Researcher: A loop methionine, held between the antibody's heavy and light chains, marks this site on an HTH Mu-type domain-containing protein from Pseudomonadota.

The target is: MPAPVREALAQRELTAAYESRPDYQRNDYLGWIAAAKLEVTRAKRLAQMLDELARGDVYMNMIWRRRVPVR

The starting Fv is: VH: QVQLQESGPGLVKPSQTLSLTCSFSGFSSFDELLGVGWIRQPSGKGLEWLAHIRDDDDKKYNPSLKSRLTISKDTSKNQVSLKITSVTAADTAVYFCAHQIPPTGAFGYWGQGTLVTVSS VL: DIQMTQSTSSLSASVGDRVTITCRASQSISKYLNWYQQKPGKAVKLLIYYASYLLSGVPSRFSGSGSGTDYTLTISSLQQEDFATYFCQQGYSLPLTFGQGTKLEIK

Here is the predicted structure of the unmutated complex.
């Protein structure tokens, strides 16, 4: 994990939220942020991941529900 | 709620340029730049991906049509446009725009489609 | 290009049946496999992404599985509203490609 991403997660208190996501989402977020050619685009993708983690129910603009056993 | 809607001419004559517009709403300001793709479906046939444009203005085209396709976006209007030059009867189809999710390559939310008929 | 093959173009089934639709890729797509439902006069609807994850609002009777080249969509107890055409699509490499579709019809 790149240091700027790790620091941004810690600053927003979203490290646990990120770690609770499925492996494919975590890998896809990091790859997506790193693939940006422009720094403004990279910053925007990082901000979007943080906002989606803060909401909890969104992945890449899709409503996503965590798979949790029935209570 | 995320919504996409296609707008097109309905009828186009052979050799002309087909112009399509996708209008979208219900995204937050940070959501609108992930990606928009165009997919078409000839009557009674399968789906064909044509092009997509992403948040960093990265444009990709289906190689089978690449020389005829132009995709562009207008973020101030929440619109994505597709042009197809030199149309023939083979371009008659229902045209869809859809929100693309870059890492999975999935198309999350689709418009209802617009029929374009190429006929003299 | 990666070809996606749905070997069955049409299936007849009754309400309550368990239905399985298959999709095969010409090379491994590492679970970047998405399933769509299409009904006449309606927008195409994403059901499942990344082989097995249901989009929010999709009924739990739908499930997906598979890896490598072979993928399946299963409807555990078919409902009236499930009669539609189902497409698979690979998101692994460009050009993005779809299967030809499997039409699910009333028996």
């Amino acid at each position: 994990m790149p240091a700027p991403v790790r620091e941004a997660l810690a600053q927003r208190e979203l490290t646990a939220a990120y770690e609770s996501r499925p492996d494919y989402q975590r890998n896809d977020y990091l790859g997506w942020i790193a693939a940006a050619k422009l720094e403004v685009t990279r910053a925007k993708r990082l901000a979007q991941m943080l906002d989606e983690l803060a909401r909890g129910d969104v992945y890449m603009n899709m409503i996503w529900r965590r798979r949790v056993p029935v209570r | 709620q995320v919504q996409l809607q296609e707008s097109g001419p309905g009828l186009v004559k052979p050799s002309q340029t087909l112009s399509l517009t996708c209008s979208f709403s219900g995204f937050s300001s940070f959501d609108e730049l992930l990606g928009v793709g165009w997919i078409r479906q000839p009557s009674g046939k399968g789906l064909e991906w044509l092009a997509h444009i992403r948040d960093d203005d990265d444009k990709k085209y289906n190689p089978s049509l690449k020389s005829r396709l132009t995709i562009s976006k207008d973020t101030s209007k929440n619109q994505v446009s597709l042009k197809i030059t030199s149309v023939t009867a083979a371009d008659t189809a229902v045209y869809f725009c859809a929100h693309q999710i870059p890492p999975t390559g999935a198309f999350g939310y689709w418009g209802q489609g617009t029929l374009v008929t190429v006929s003299s | 290009d990666i070809q996606m093959t749905q070997s069955t173009s049409s299936l007849s089934a009754s309400v309550g049946d368990r239905v399985t639709i298959t999709c095969r890729a010409s090379q491994s797509i590492s679970k970047y496999l998405n399933w769509y439902q299409q009904k006449p006069g309606k927008a195409v609807k994403l059901l499942i992404y990344y082989a097995s994850y249901l989009l929010s609002g999709v009924p739990s009777r739908f499930s997906g599985s598979g890896s490598g080249t072979d993928y399946t969509l299963t409807i555990s107890s078919l409902q009236q509203e499930d009669f539609a055409t189902y497409f698979c699509q690979q998101g692994y490499s460009l050009p993005l490609t779809f299967g030809q579709g499997t039409k699910l019809e009333i028996k």

Modeller: That is M62. Target residues have no prefix, while H: and L: mark the binder's heavy and light chains, numbered sequentially rather than by an antibody scheme. All structures and effects here come from computation, not experiment.

Researcher: Is H:D55W with H:T104M likely to hurt the interaction?

Modeller: Yes, it is predicted to hurt. H:D55 starts with a salt bridge to R45, and H:T104 grazes D28 and Y59. The variant has no reliable pose, so lost charge pairing is only a possible cause.

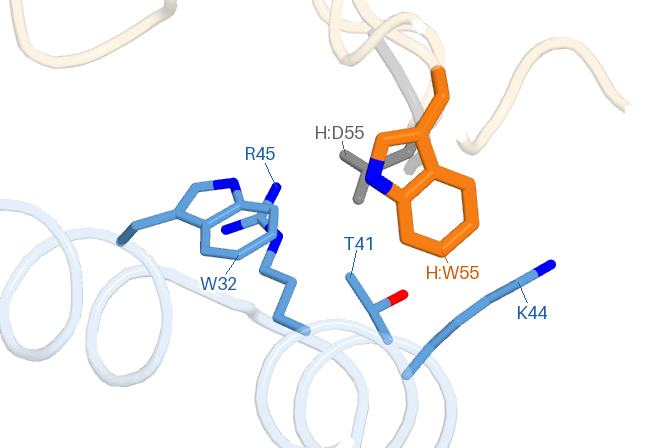
H:D55W near target W32, T41, K44 and R45, with the old side chain gray, the new orange and target residues blue. These views use one predicted model apiece and draw its polar contacts as dashes; the text goes by what most predictions agree on, which may be fewer bonds.

Researcher: Is L:S56W deleterious to binding?

Modeller: Yes, the prediction is deleterious. The serine rests against I63, whereas the tryptophan variant cannot be placed confidently. The ring may be too bulky here.

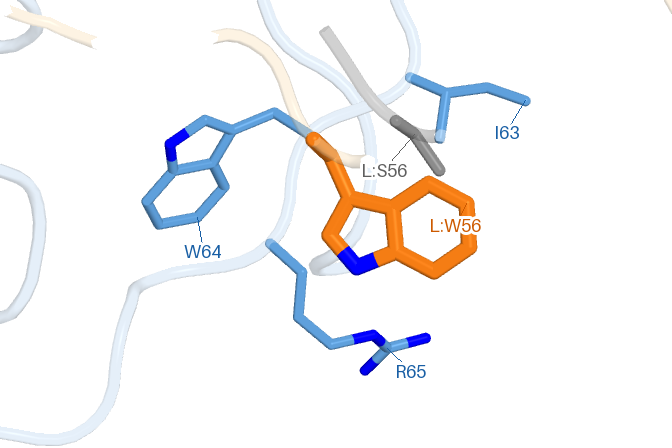
L:S56W near target I63, W64 and R65.

Researcher: Would H:T104R with L:S52E bind any differently from the starting design?

Modeller: Yes, far more strongly in the prediction, and this becomes the template for further swaps. Where threonine only brushed D28, arginine packs against it and forms a salt bridge. L:52 has no consistent target contact either way, so the bridge is a plausible explanation, though this trial cannot separate the swaps.

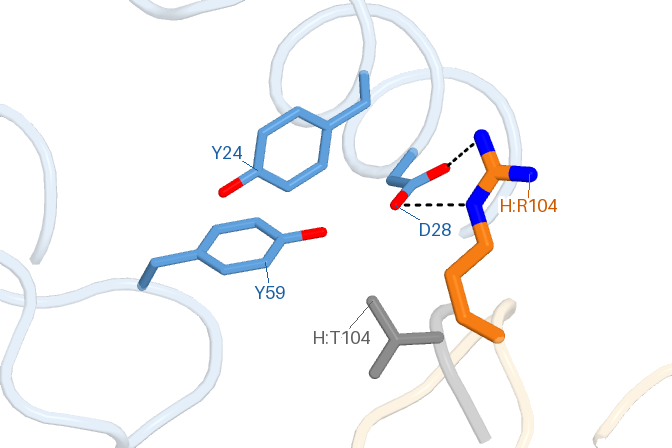
H:T104R near target Y24, D28 and Y59.

Researcher: Can I order H:R104Q without worrying about losing binding?

Modeller: No, predicted binding drops sharply. Glutamine hydrogen-bonds to D28 but loses the salt bridge, and packing rearranges elsewhere. With L:E52 still present, this suggests that the positive charge at H:104 matters.

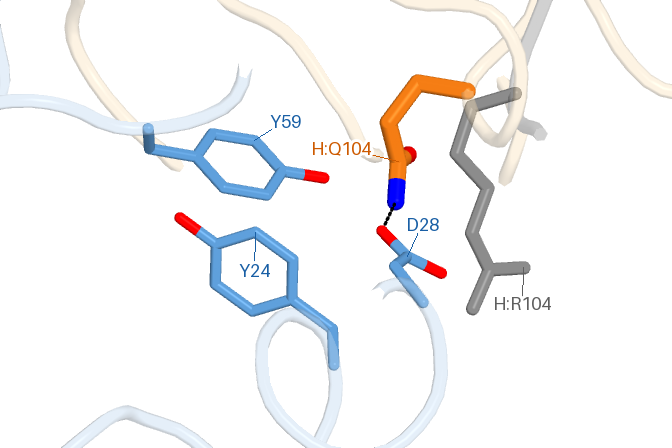
H:R104Q near target Y24, D28 and Y59.

Researcher: Could you tell me whether H:A106S is likely to hurt?

Modeller: Yes, it is expected to hurt badly. The alanine makes no regular target contact and the variant has no dependable pose, so contacts do not explain the loss.

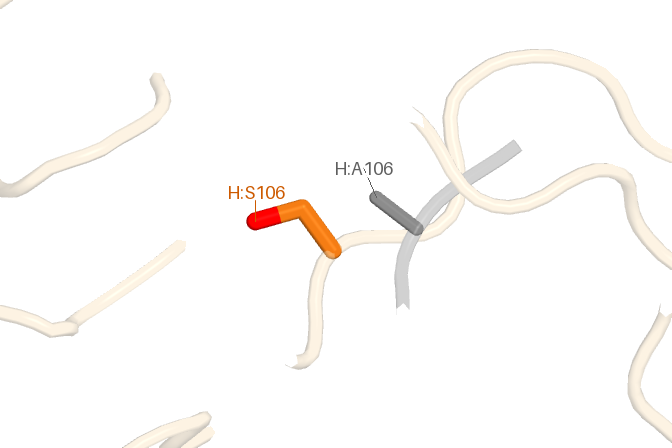
H:A106S, with no target residue close enough to draw.

Researcher: Is H:G105N deleterious?

Modeller: No, it is computed to be advantageous and joins the template. Neither residue steadily touches the target, but H:L34 gains packing on W32, Q48 and M60, while H:F30 leaves A47, Q48 and D51. Replacing flexible glycine may act indirectly, through the shape of CDR-H3.

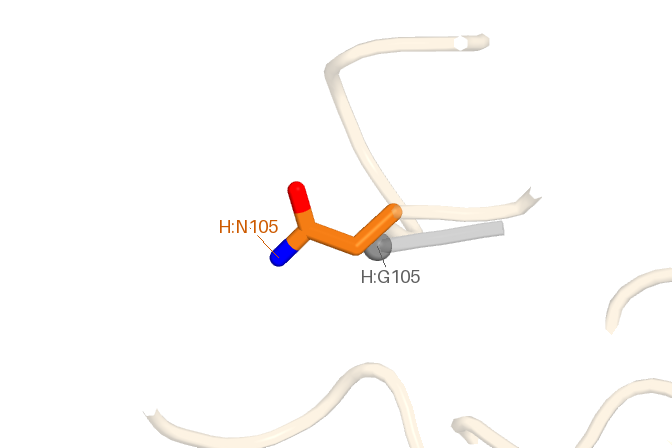
H:G105N, with no target residue within drawing range.

Researcher: Would H:F30Y bind any differently from the template?

Modeller: No, essentially no differently as modelled, so the template keeps phenylalanine. That ring lies against V58 and N61, while tyrosine only skims Q48. Elsewhere H:H99 gains M62 and L:S56 loses R65. The phenylalanine's packing seems dispensable.

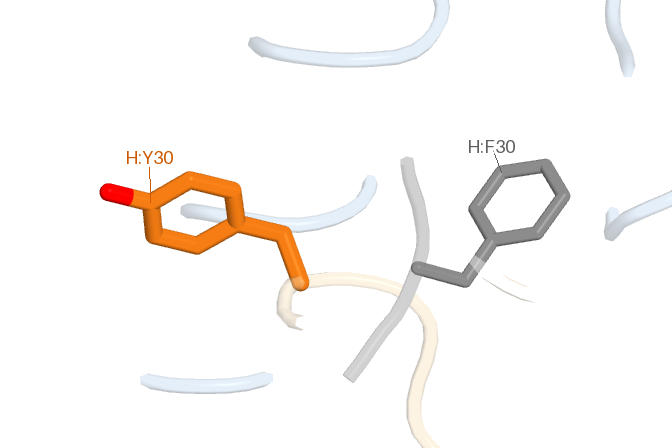
H:F30Y, with the old binder overlaid on the new pose and no target residue near enough to draw.

Researcher: Can I order H:D55W with H:P102Y without risking binding?

Modeller: No, expected binding falls steeply. In the template, H:D55 pairs with R45 and H:P102 lightly touches W32. The variant has no trustworthy pose. Losing either the charge or proline's backbone restraint could be responsible.

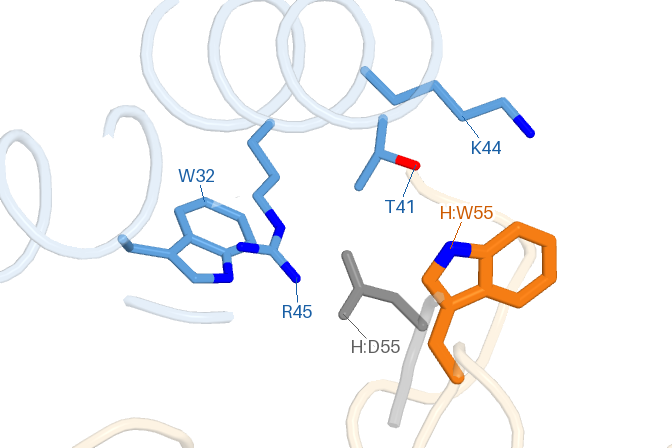
H:D55W near target W32, T41, K44 and R45.

Researcher: Is H:D55E with H:H99Y likely to hurt?

Modeller: Yes, the modelled interaction weakens. Glutamate keeps the R45 bridge, and tyrosine keeps histidine's hydrogen bond to the M60 backbone and its packing on N61, adding M62. However, H:L34 loses its packing and backbone hydrogen bond with N61, and H:Y109 its bond to the I63 backbone. Either larger side chain may displace its neighbours.

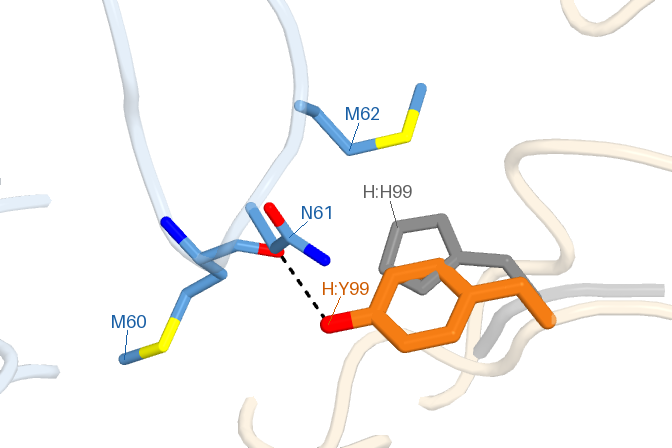
H:H99Y near target M60, N61 and M62.

Researcher: Is H:P102M deleterious?

Modeller: Yes, severely, by prediction. Proline just reaches W32, whereas methionine settles against Y59 and the pose shifts. H:P103 picks up W32, but H:L34 loses Q48 and N61. Proline may matter more for loop shape than for contact.

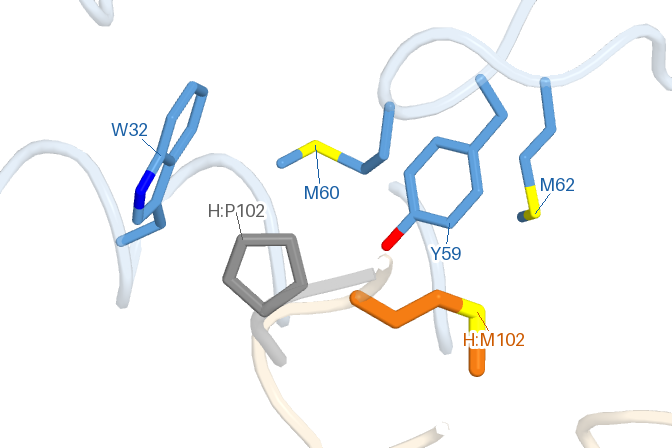
H:P102M near target W32, Y59, M60 and M62.

Researcher: Would H:G108I change how the template binds?

Modeller: Yes, it is predicted to bind much more weakly. Glycine has no stable target contact. Isoleucine reaches M62, but the H:L34–N61 and H:H99–M60 hydrogen bonds disappear, as does H:L34's packing on Q48. Added bulk may push the target loop out of alignment.

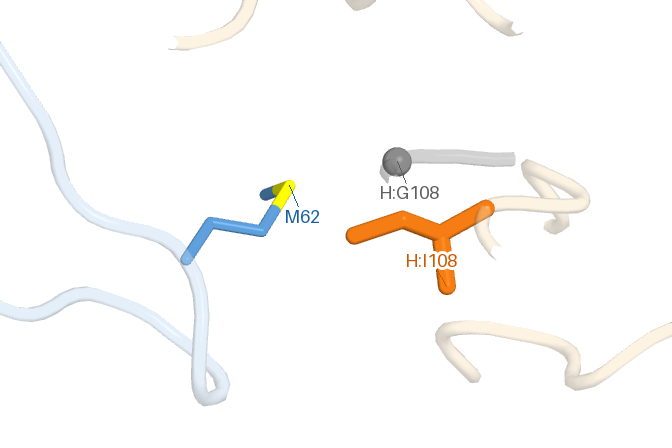
H:G108I near target M62.

Researcher: Can I order H:L34Y with H:R104Y and keep binding?

Modeller: No, a large drop is predicted. The leucine nestles among W32, Q48, M60 and N61, and the arginine pairs with D28. No convincing pose emerges with the tyrosines. Crowding at H:34 and lost charge at H:104 are both plausible.

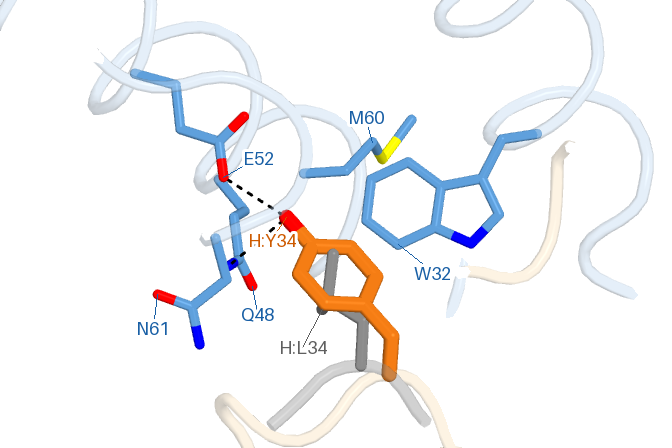
H:L34Y near target W32, Q48, E52, M60 and N61.

Researcher: Is H:Q100F with H:N105G likely to hurt?

Modeller: Yes, computed binding weakens. Neither position holds a target contact before or after. H:H99 and L:Y49 gain hydrogen bonds to N61 and Y59 respectively, while H:L34 loses Q48 and L:S56 loses R65. Restoring glycine may undo the earlier gain, though phenylalanine could contribute.

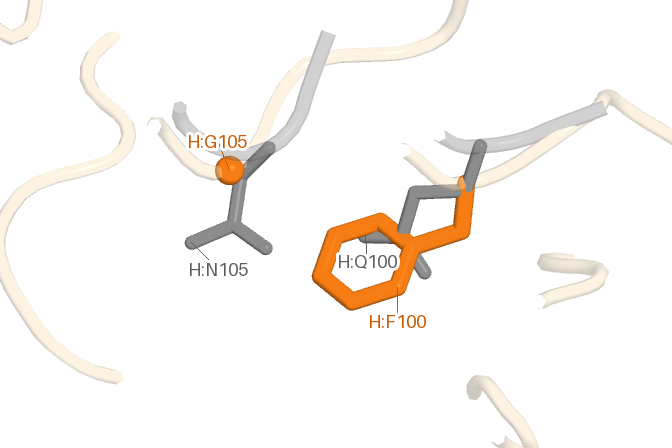
H:Q100F and H:N105G, with no target residue close enough to show.

Researcher: Is L:L55Y deleterious?

Modeller: Yes, strongly so in the prediction. Both side chains lean on M62. Despite new contacts with Y24 elsewhere, the H:L34–N61 hydrogen bond and L:S56's packing on R65 are lost. The space beside M62 seems to suit leucine better than a larger ring.

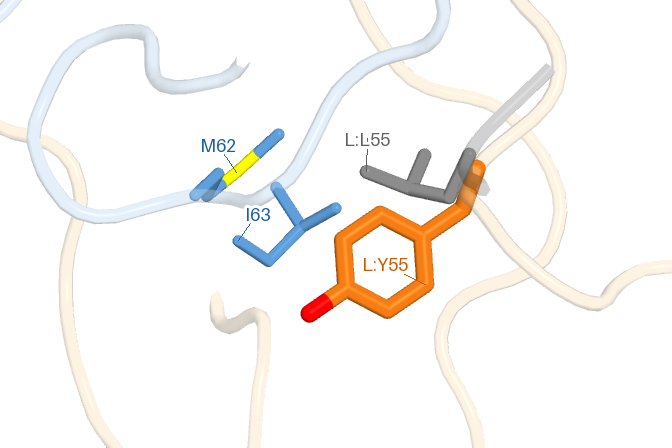
L:L55Y near target M62 and I63.

Researcher: Would H:Y109H with L:Y50L bind any differently?

Modeller: Yes, far more weakly as modelled. H:Y109 lies against M62 and hydrogen-bonds to the I63 backbone, and the shorter histidine does neither. Leucine at L:50 still meets Y24, and L:Y49 gains a bond to it, but the H:L34–N61 and H:H99–M60 bonds vanish. The contacts point toward H:109 without isolating it.

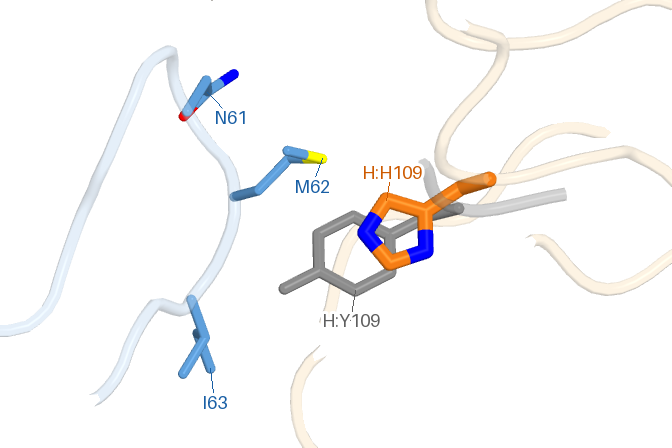
H:Y109H near target N61, M62 and I63.

Researcher: Can I order H:I101Y without losing binding?

Modeller: No, binding is expected to fall greatly. Tyrosine retains isoleucine's contacts with M60 and M62 and adds Y59, but L:Y49 loses its packing on Y59, and the H:L34–N61 and H:H99–M60 bonds break. The ring probably crowds the target loop.

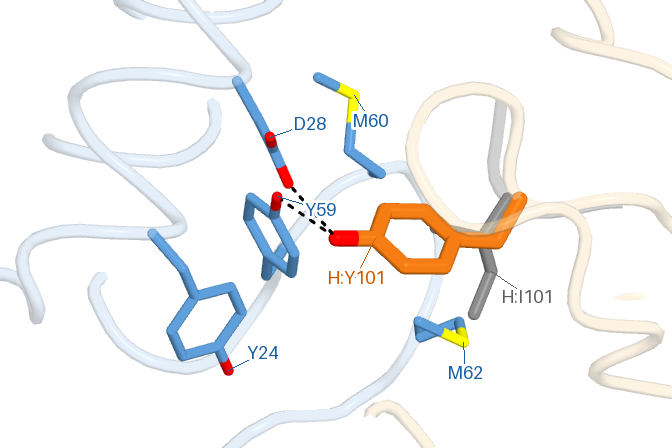
H:I101Y near target Y24, D28, Y59, M60 and M62.

Researcher: Is H:G108Q with L:S56T likely to hurt?

Modeller: Yes, the predicted harm is large. Glutamine adds a contact with M62. Threonine keeps serine's packing on I63 and bonds to its backbone, but loses R65. The H:L34–N61 and H:H99–M60 bonds go, as with H:G108I, suggesting bulk at H:108 as a cause, although the swaps came together.

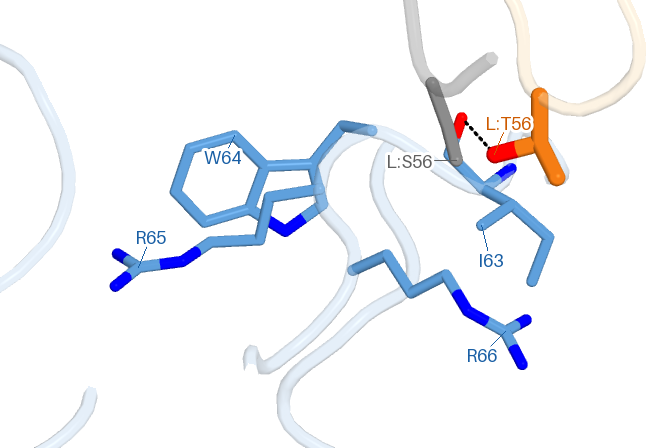
L:S56T near target I63, W64, R65 and R66.

Researcher: Which design comes out best overall?

Modeller: The one carrying H:T104R, H:G105N and L:S52E. It is predicted to bind far better than the start, with moderate confidence in its interface.

Its sequence is: VH: QVQLQESGPGLVKPSQTLSLTCSFSGFSSFDELLGVGWIRQPSGKGLEWLAHIRDDDDKKYNPSLKSRLTISKDTSKNQVSLKITSVTAADTAVYFCAHQIPPRNAFGYWGQGTLVTVSS VL: DIQMTQSTSSLSASVGDRVTITCRASQSISKYLNWYQQKPGKAVKLLIYYAEYLLSGVPSRFSGSGSGTDYTLTISSLQQEDFATYFCQQGYSLPLTFGQGTKLEIK

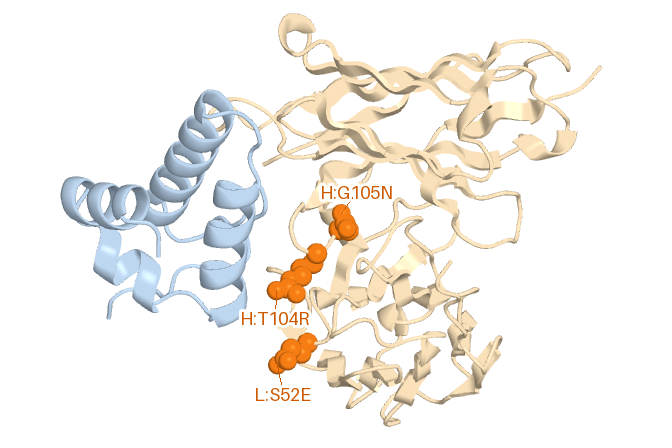
The final complex, with the target pale blue, the binder pale orange and side chains that differ from the start as orange spheres.

Researcher: What does this target want from a binder?

Modeller: The predictions favor complementary charges against its helices: arginine at H:104 for D28, aspartates at H:55 and H:56 for R45, and glutamate at H:32 for K44. The arginine has the clearest support, while H:D56, H:E32 and the tyrosines around Y24 (L:49, L:50 and L:53) rest mainly on modelled contacts.

Along the M60–I63 loop, they favor aliphatic side chains at H:L34, H:I101 and L:L55, with hydrogen bonds from H:H99, H:Y109 and the H:L34 backbone. Within CDR-H3, they prefer proline at H:102, asparagine at H:105, alanine at H:106 and glycine at H:108, perhaps for shape and clearance.

They disfavor removing the charge facing D28, putting tryptophan at L:56, and adding bulk around M62, where new contacts repeatedly come with the loss of existing hydrogen bonds.